Q: How can a binder grip a surface that mixes aromatic rings, small alanines and exposed backbone with charged side chains? That is the problem at this site on phosphatase NudJ from Gammaproteobacteria.

The target sequence is MRFLPHVTVATIVEHQSRFLMVEEKRDGRIVLNQPAGHLEANETLLQAATRETLEETGWHVELQTVIGIYLFQAANGETYQRVCFSAKPTSHDADRPLDEGIIRARWMSLDEIVDNSAQLRSYLVADCIRDHLNKPHYSLDLIR

The starting 90-residue minibinder is MSKEEKLRELERKAEKLKEKIQEFLLELHEYIKDDDVFFLAPNNYRNGEEALEHAKFFLAAIKARYYKKLPENLKKKFEEIEKEYKEILK

Modelled complex:
């Protein structure tokens, strides 16, 4: 049996010093994440990132950079590879229904994210934001 | 104790704490039945200091989301992890 980790994408969408976050209801609690999801069949990582952002937030985006590639091991032994992008918003389909379980998409300042850090889905969500702000970005040419 | 020995001891304590956190999350899952709890685990840290930041996040997340509704045995286990974390910081 081959080891088959989850391949996922996430997108940090920044506008006017605010970050697009997804509020999801899990077990009666609010959980915060970047727009994120699995790579699906017959799409590139870039296509997955723009698709998940649209599906979860209603925002069309233009990808700008690769922030990083992360490996995360959940406590049950499942492994997730997250490819994280930066993007700028281009337009909002405000009437688009969001995926089931998503309460809303919201623009949060860094201070708001820090004040609500206990609601982040994982520490990786915070790592991605810190890397976006504090570390070099990479060209989208890294991704084929 | 040399600086190198102190760093090795910190990493050992942090790894032990990670193991306790992982066990707690497996037990928590038996009550909550939502795999999302597994994302609270300390993970892929490069050193003991980073591992403690992951543990701090775990503590804050459990306190905010679950603590009041935990059965007594899990409250005690969480409190032991919290106490151990604080002692490592000293």
């Amino acid at each position: 049996m081959r080891f088959l980790p989850h391949v996922t994408v996430a997108t940090i969408v920044e506008h006017q010093s605010r970050f697009l976050m997804v509020e999801e209801k899990r077990d009666g609690r609010i959980v915060l994440n970047q727009p994120a999801g699995h790579l699906e069949a017959n799409e590139t990582l870039l296509q997955a990132a723009t698709r998940e952002t649209l599906e979860e937030t209603g925002w069309h985006v233009e990808l700008q950079t690769v922030i990083g590639i992360y490996l995360f091991q959940a406590a049950n032994g499942e492994t997730y590879q997250r490819v994280c992008f930066s993007a700028k918003p281009t337009s909002h389909d405000a009437d688009r229904p969001l995926d089931e379980g998503i309460i809303r998409a919201r623009w949060m300042s860094l201070d708001e994210i820090v004040d609500n850090s206990a609601q982040l889905r994982s520490y990786l969500v915070a790592d991605c934001i810190r890397d976006h702000l504090n570390k070099p970005h990479y060209s989208l040419d890294l991704i084929r | 104790m040399s600086k190198e020995e102190k760093l090795r001891e910190l990493e050992r304590k942090a790894e032990k704490l990670k193991e306790k956190i992982q066990e707690f999350l497996l037990e928590l899952h038996e009550y909550i039945k939502d795999d999302d709890v597994f994302f609270l685990a300390p993970n892929n840290y490069r050193n003991g200091e980073e591992a403690l930041e992951h543990a701090k996040f775990f503590l804050a997340a459990i306190k905010a989301r679950y603590y009041k509704k935990l059965p007594e045995n899990l409250k005690k286990k969480f409190e032991e992890i919290e106490k151990e974390y604080k002692e490592i910081l000293k």

A: It has to cover nonpolar groups while finding partners for the polar ones it buries. All structures and binding changes here are computed predictions, not measurements.

Q: What happens when the binder takes leucine 25 to phenylalanine, leucine 26 to methionine, phenylalanine 57 to asparagine and alanine 60 to isoleucine?

A: In the first helix, Leu25 rests on target Ala75 and Leu26 grazes it. In the third, Phe57 covers target Leu120, Ser122 and Tyr123, while Ala60 brushes Ala118. This mutant is expected to hurt binding badly. It has no reliable bound position; losing the Phe57 ring may contribute, but no edit is isolated.

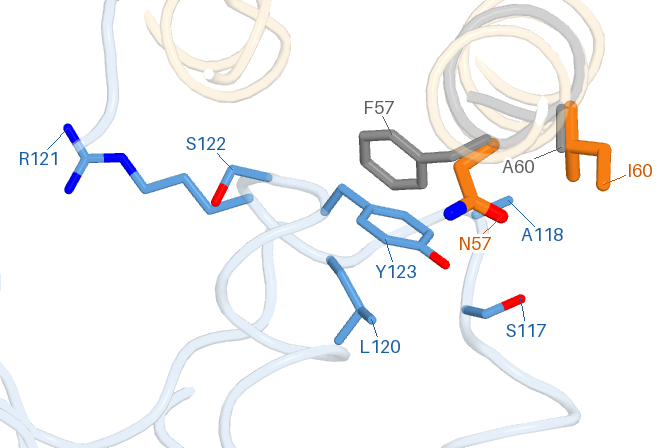
Phenylalanine 57 to asparagine and alanine 60 to isoleucine are overlaid on the parent's pose near target Ala118, Leu120 and Tyr123, with old side chains gray, new ones orange and target residues blue. In every panel, a dashed line is a polar contact in that particular model; the discussion ignores those that don't recur across predictions.

Q: And alanine 64 to serine?

A: Ala64, in the third helix, just reaches target Ala118 and Gln119. Binding is expected to stay level. Serine hydrogen-bonds to Gln119, perhaps only replacing a bond to water.

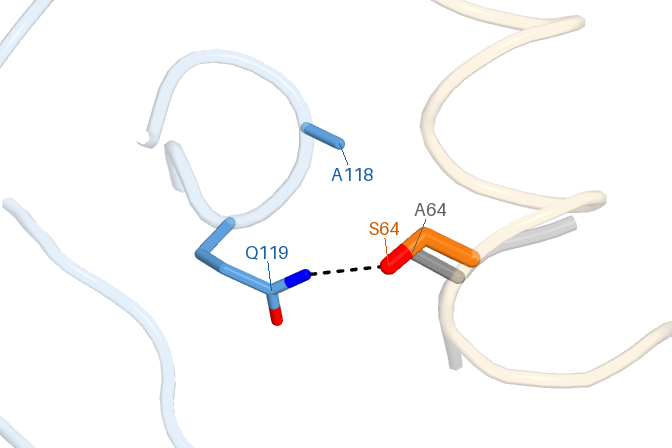
Alanine 64 to serine is shown beside target Ala118 and Gln119.

Q: Suppose that edit joins leucine 25 to aspartate, isoleucine 32 to methionine and phenylalanine 38 to tyrosine?

A: Leu25 meets target Ala75, and loop residue Ile32 grazes target Asp27. Phe38, in the second helix, covers target Ala74 through Asn76 and bonds backbone to backbone with Ala75. The combination is expected to hurt severely. No dependable pose emerges, possibly because aspartate puts charge against a nonpolar patch.

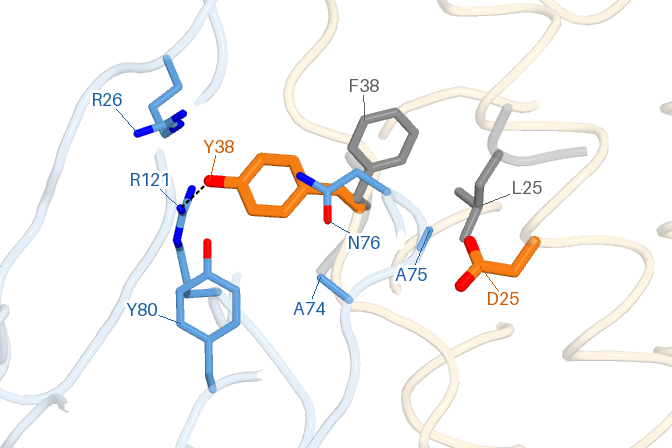
Phenylalanine 38 to tyrosine and leucine 25 to aspartate appear near target Ala74, Ala75 and Asn76.

Q: What about lysine 69 to glutamate?

A: Lys69, in the third helix, has no lasting target partner. The reversal is expected to help, and this mutant becomes the parent, the base for further edits. Glu69 forms a salt bridge with target Arg29, the likely source of the gain.

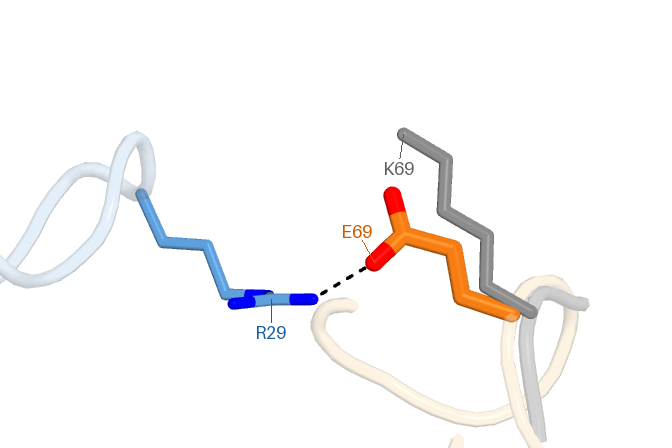
Lysine 69 to glutamate is shown with target Arg29.

Q: Histidine 54 to arginine?

A: His54, on the same helix, lies against target Tyr123. Arginine is expected to help and is carried forward. It keeps that packing and adds a hydrogen bond to Tyr123, probably through its longer reach. Binder Gln22 and Asn43 also gain hydrogen bonds, though some packing elsewhere is lost.

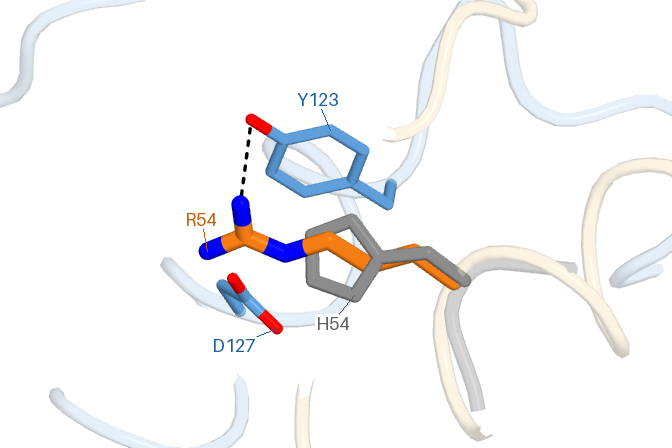
Histidine 54 to arginine appears beside target Tyr123 and Asp127.

Q: Aspartate 36 to glutamate?

A: Asp36, in the second helix, forms salt bridges with target Arg26 and Arg121. Little change is expected, so the parent stays. Glutamate keeps both bridges, suggesting that charge matters more than length.

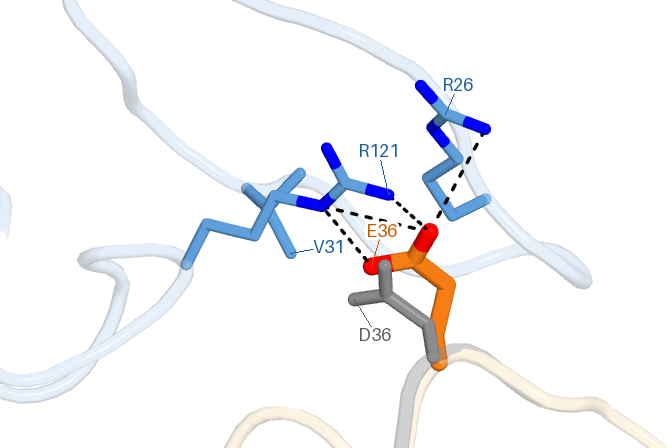
Aspartate 36 to glutamate is shown with target Arg26, Val31 and Arg121.

Q: How about phenylalanine 39 to leucine, alanine 60 to serine, tyrosine 66 to isoleucine and glutamate 69 to glycine?

A: Phe39, in the second helix, nestles against target Phe72, Tyr80 and Arg121. Ala60 brushes target Ala118, while Tyr66 and Glu69 engage target Arg29. These edits are expected to hurt. Ser60 and Ile66 keep their contacts, but Leu39 misses Tyr80 and Gly69 loses the salt bridge. Either loss could matter.

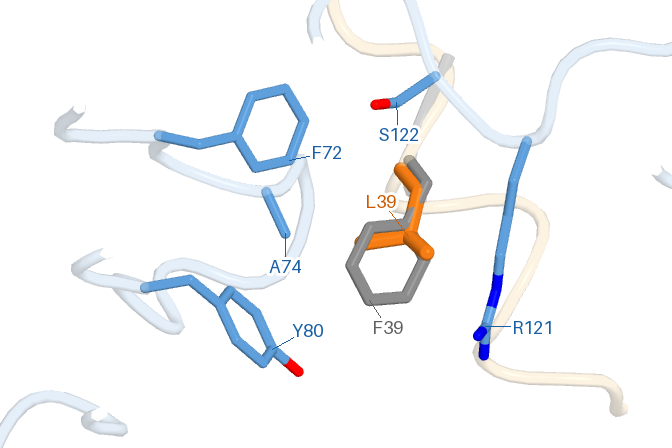
Phenylalanine 39 to leucine appears among target Phe72, Tyr80 and Arg121.

Q: Glutamine 22 to isoleucine?

A: Gln22, in the first helix, touches target Ala75 and hydrogen-bonds to its backbone. The edit is expected to be neutral and is set aside. Isoleucine keeps only the packing, so the bond seems dispensable.

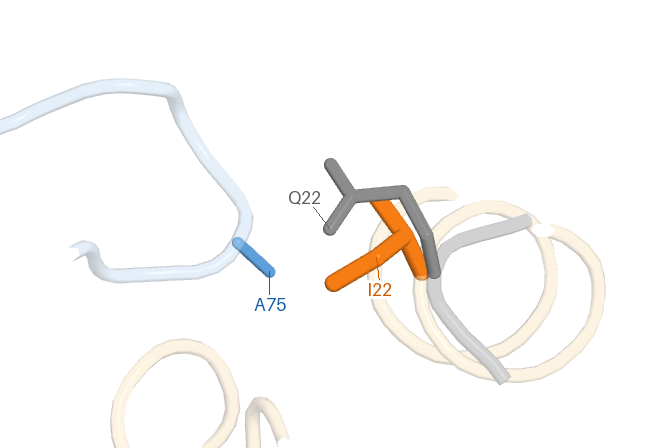
Glutamine 22 to isoleucine is shown beside target Ala75.

Q: What of leucine 26 to isoleucine, aspartate 34 to serine, phenylalanine 38 to isoleucine and arginine 54 to lysine?

A: Leu26 grazes target Ala75, loop residue Asp34 sits against the like-charged target Asp27, and Phe38 and Arg54 hydrogen-bond to target Ala75 and Tyr123 respectively. This set is expected to hurt greatly. Ile26 packs against Ala75 and Ser34 bonds to Asp27, but the hydrogen bonds from positions 38 and 54 vanish, which may outweigh those gains.

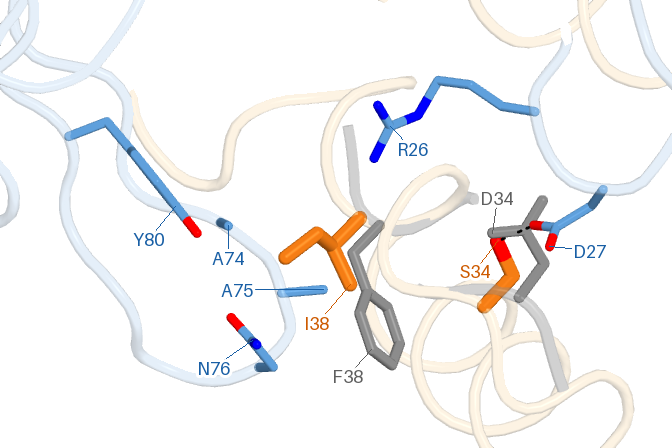
Phenylalanine 38 to isoleucine and aspartate 34 to serine appear near target Asp27, Ala75 and Asn76.

Q: And isoleucine 32 to tryptophan, phenylalanine 39 to tryptophan, asparagine 43 to tyrosine and alanine 61 to valine?

A: Ile32 skims target Asp27 and Arg29, and Phe39 meets target Phe72, Tyr80 and Arg121. Loop residue Asn43 bonds to the target's Gln73 backbone, and third-helix Ala61 brushes target Ala118. The mutant is expected to hurt sharply. Trp39 and Val61 add packing, but Trp32 has no stable partner, Tyr43 loses the Gln73 bond, and binder Arg54 and Arg65 each lose a hydrogen bond. The extra bulk may disturb the fit.

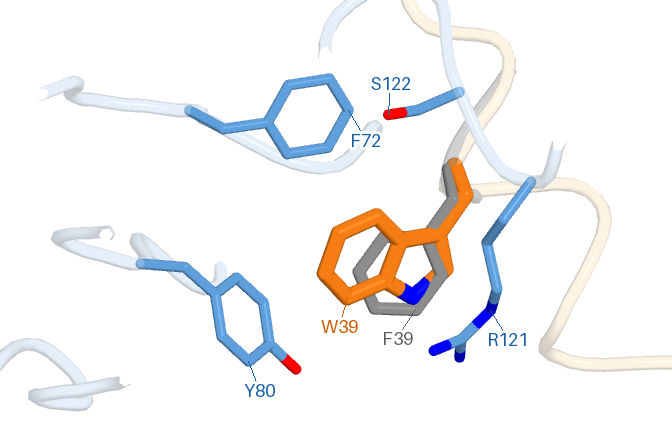
Phenylalanine 39 to tryptophan is shown among target Phe72, Tyr80, Arg121 and Ser122.

Q: Tyrosine 66 to histidine?

A: Tyr66, in the third helix, leans on target Arg29. No real change is expected, and tyrosine stays. Histidine adds a hydrogen bond to Arg29, perhaps offset by binder Asp36 losing its bridge to target Arg26.

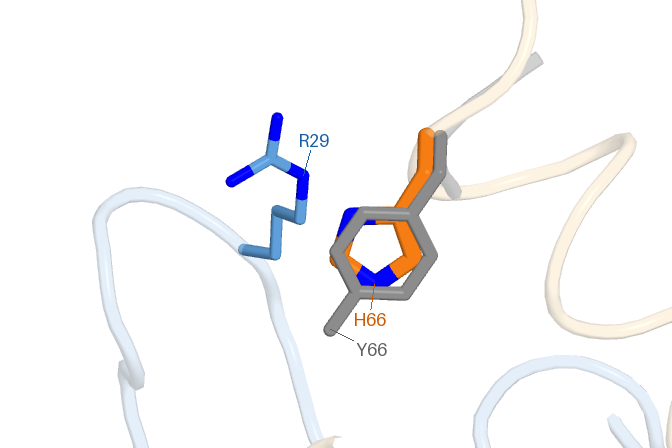
Tyrosine 66 to histidine appears beside target Arg29.

Q: What does asparagine 43 to tyrosine do alone?

A: Asn43 bonds to the target's Gln73 backbone and, through its own backbone, to target Tyr123. The edit is expected to hurt. The ring touches more of the target, including Phe72 and Leu124, but the Gln73 bond disappears, as does binder Arg54's bond to Tyr123. Packing apparently cannot repay those losses.

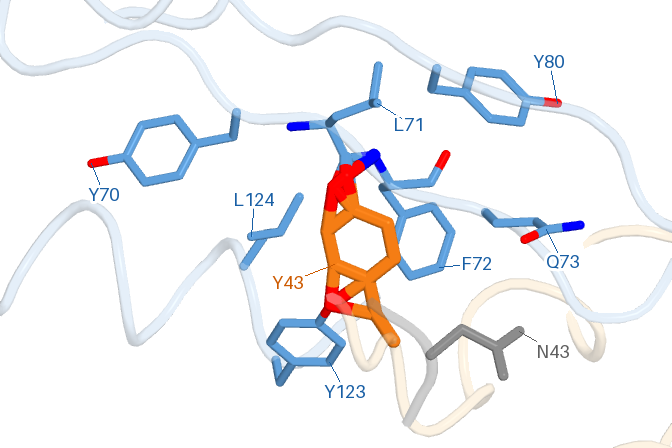
Asparagine 43 to tyrosine is shown with target Phe72, Gln73, Tyr123 and Leu124.

Q: What about glutamine 22 to isoleucine, phenylalanine 38 to leucine, phenylalanine 39 to methionine and glycine 48 to leucine?

A: Gln22 and Phe38 hold target Ala75, Phe39 meets target Phe72, Tyr80 and Arg121, and third-helix Gly48 has no stable target contact. Together the edits are expected to help, giving a new parent. Ile22 still touches Ala75, Leu38 keeps the backbone bond, and Met39 keeps phenylalanine's partners. Binder Leu26 settles onto target Ala75 and Asn76, and binder Asp34 pairs with target Arg29. Flexible side chains may fit better, or Leu48, still without a partner, may steady its helix; no single edit can be credited.

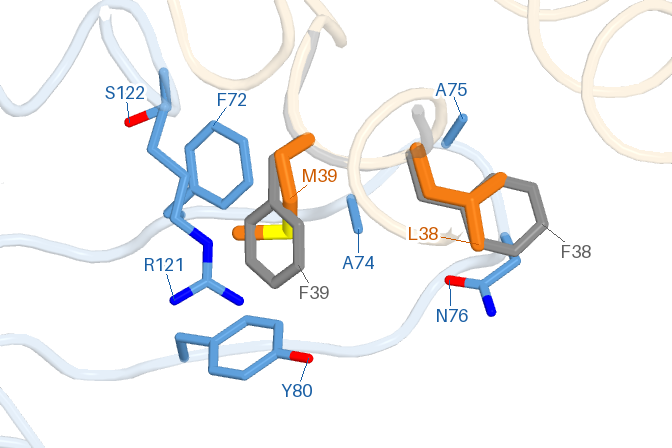
Phenylalanine 39 to methionine and phenylalanine 38 to leucine appear near target Phe72, Ala75, Tyr80 and Arg121.

Q: Alanine 61 to lysine?

A: Ala61 only skims target Ala118. Lysine is expected to hurt badly. It bonds to the target backbone at Ala118 and Leu120, but binder Met39, Asn44 and Glu53 lose contacts with target Arg121, Leu71 and Arg130 respectively. A long side chain here may shift the binder.

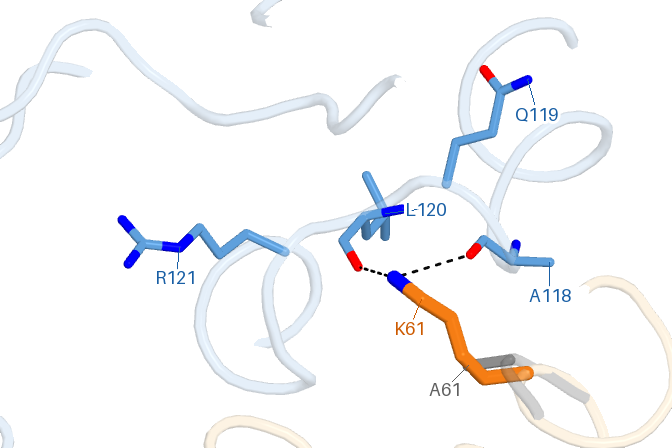
Alanine 61 to lysine is shown beside target Ala118 through Arg121.

Q: Leucine 25 to glutamate?

A: Leu25 rests on target Ala75. This is expected to hurt severely. Glutamate still touches Ala75, but burying charge against a methyl group is probably costly, and binder Asp34 loses its bridge to target Arg29.

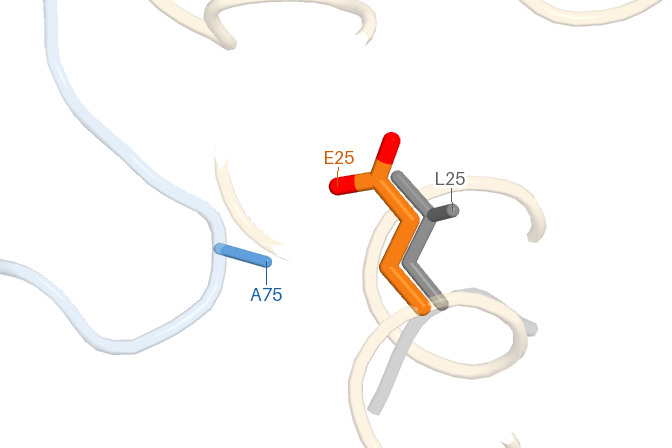
Leucine 25 to glutamate appears beside target Ala75.

Q: Lysine 33 to tyrosine?

A: Lys33, in a loop, grazes target Asp27. Binding is expected to hold steady, and the parent stays. Tyrosine finds no lasting partner, suggesting a peripheral position.

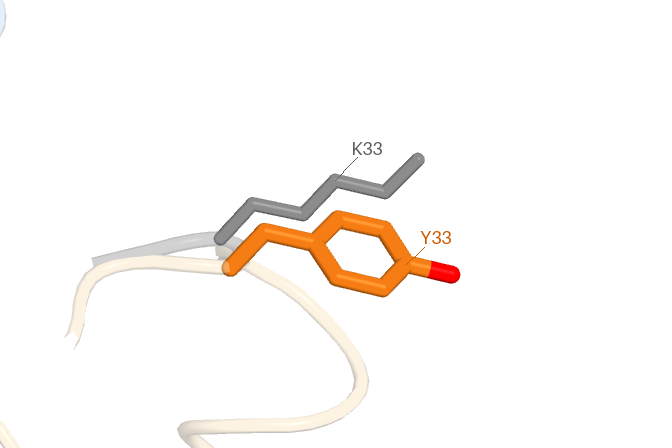
Lysine 33 to tyrosine is shown with no target residue near enough to draw.

Q: Which design is best overall?

A: It carries Ile22, Leu38, Met39, Leu48, Arg54 and Glu69, which together are expected to help greatly over the start, with a confidently predicted interface.

Its sequence is MSKEEKLRELERKAEKLKEKIIEFLLELHEYIKDDDVLMLAPNNYRNLEEALERAKFFLAAIKARYYKELPENLKKKFEEIEKEYKEILK

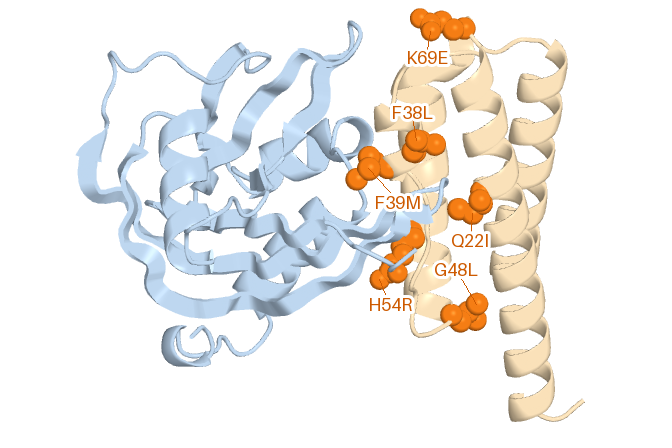
The final complex shows the target in pale blue, the binder in pale orange and the changed side chains as orange spheres.

Q: What does this target want from a binder?

A: The predictions favor nonpolar side chains at binder positions 25, 26 and 38 around target Ala75, with the backbone bond from 38 intact. They favor methionine or phenylalanine at 39, reaching target Phe72 and Tyr80, and retain Phe57 against target Leu120 and Tyr123.

Among polar contacts, they favor Asn43 on the target's Gln73 backbone, Arg54 by target Tyr123 and Asp127, an acid at 36 for target Arg26 and Arg121, and Glu69 for target Arg29. Binder Arg65, never edited, holds the target backbone at Ala118 and Leu120.

They disfavor negative charge at 25, tyrosine at 43 and lysine at 61. New contacts seem worth little when they displace existing ones.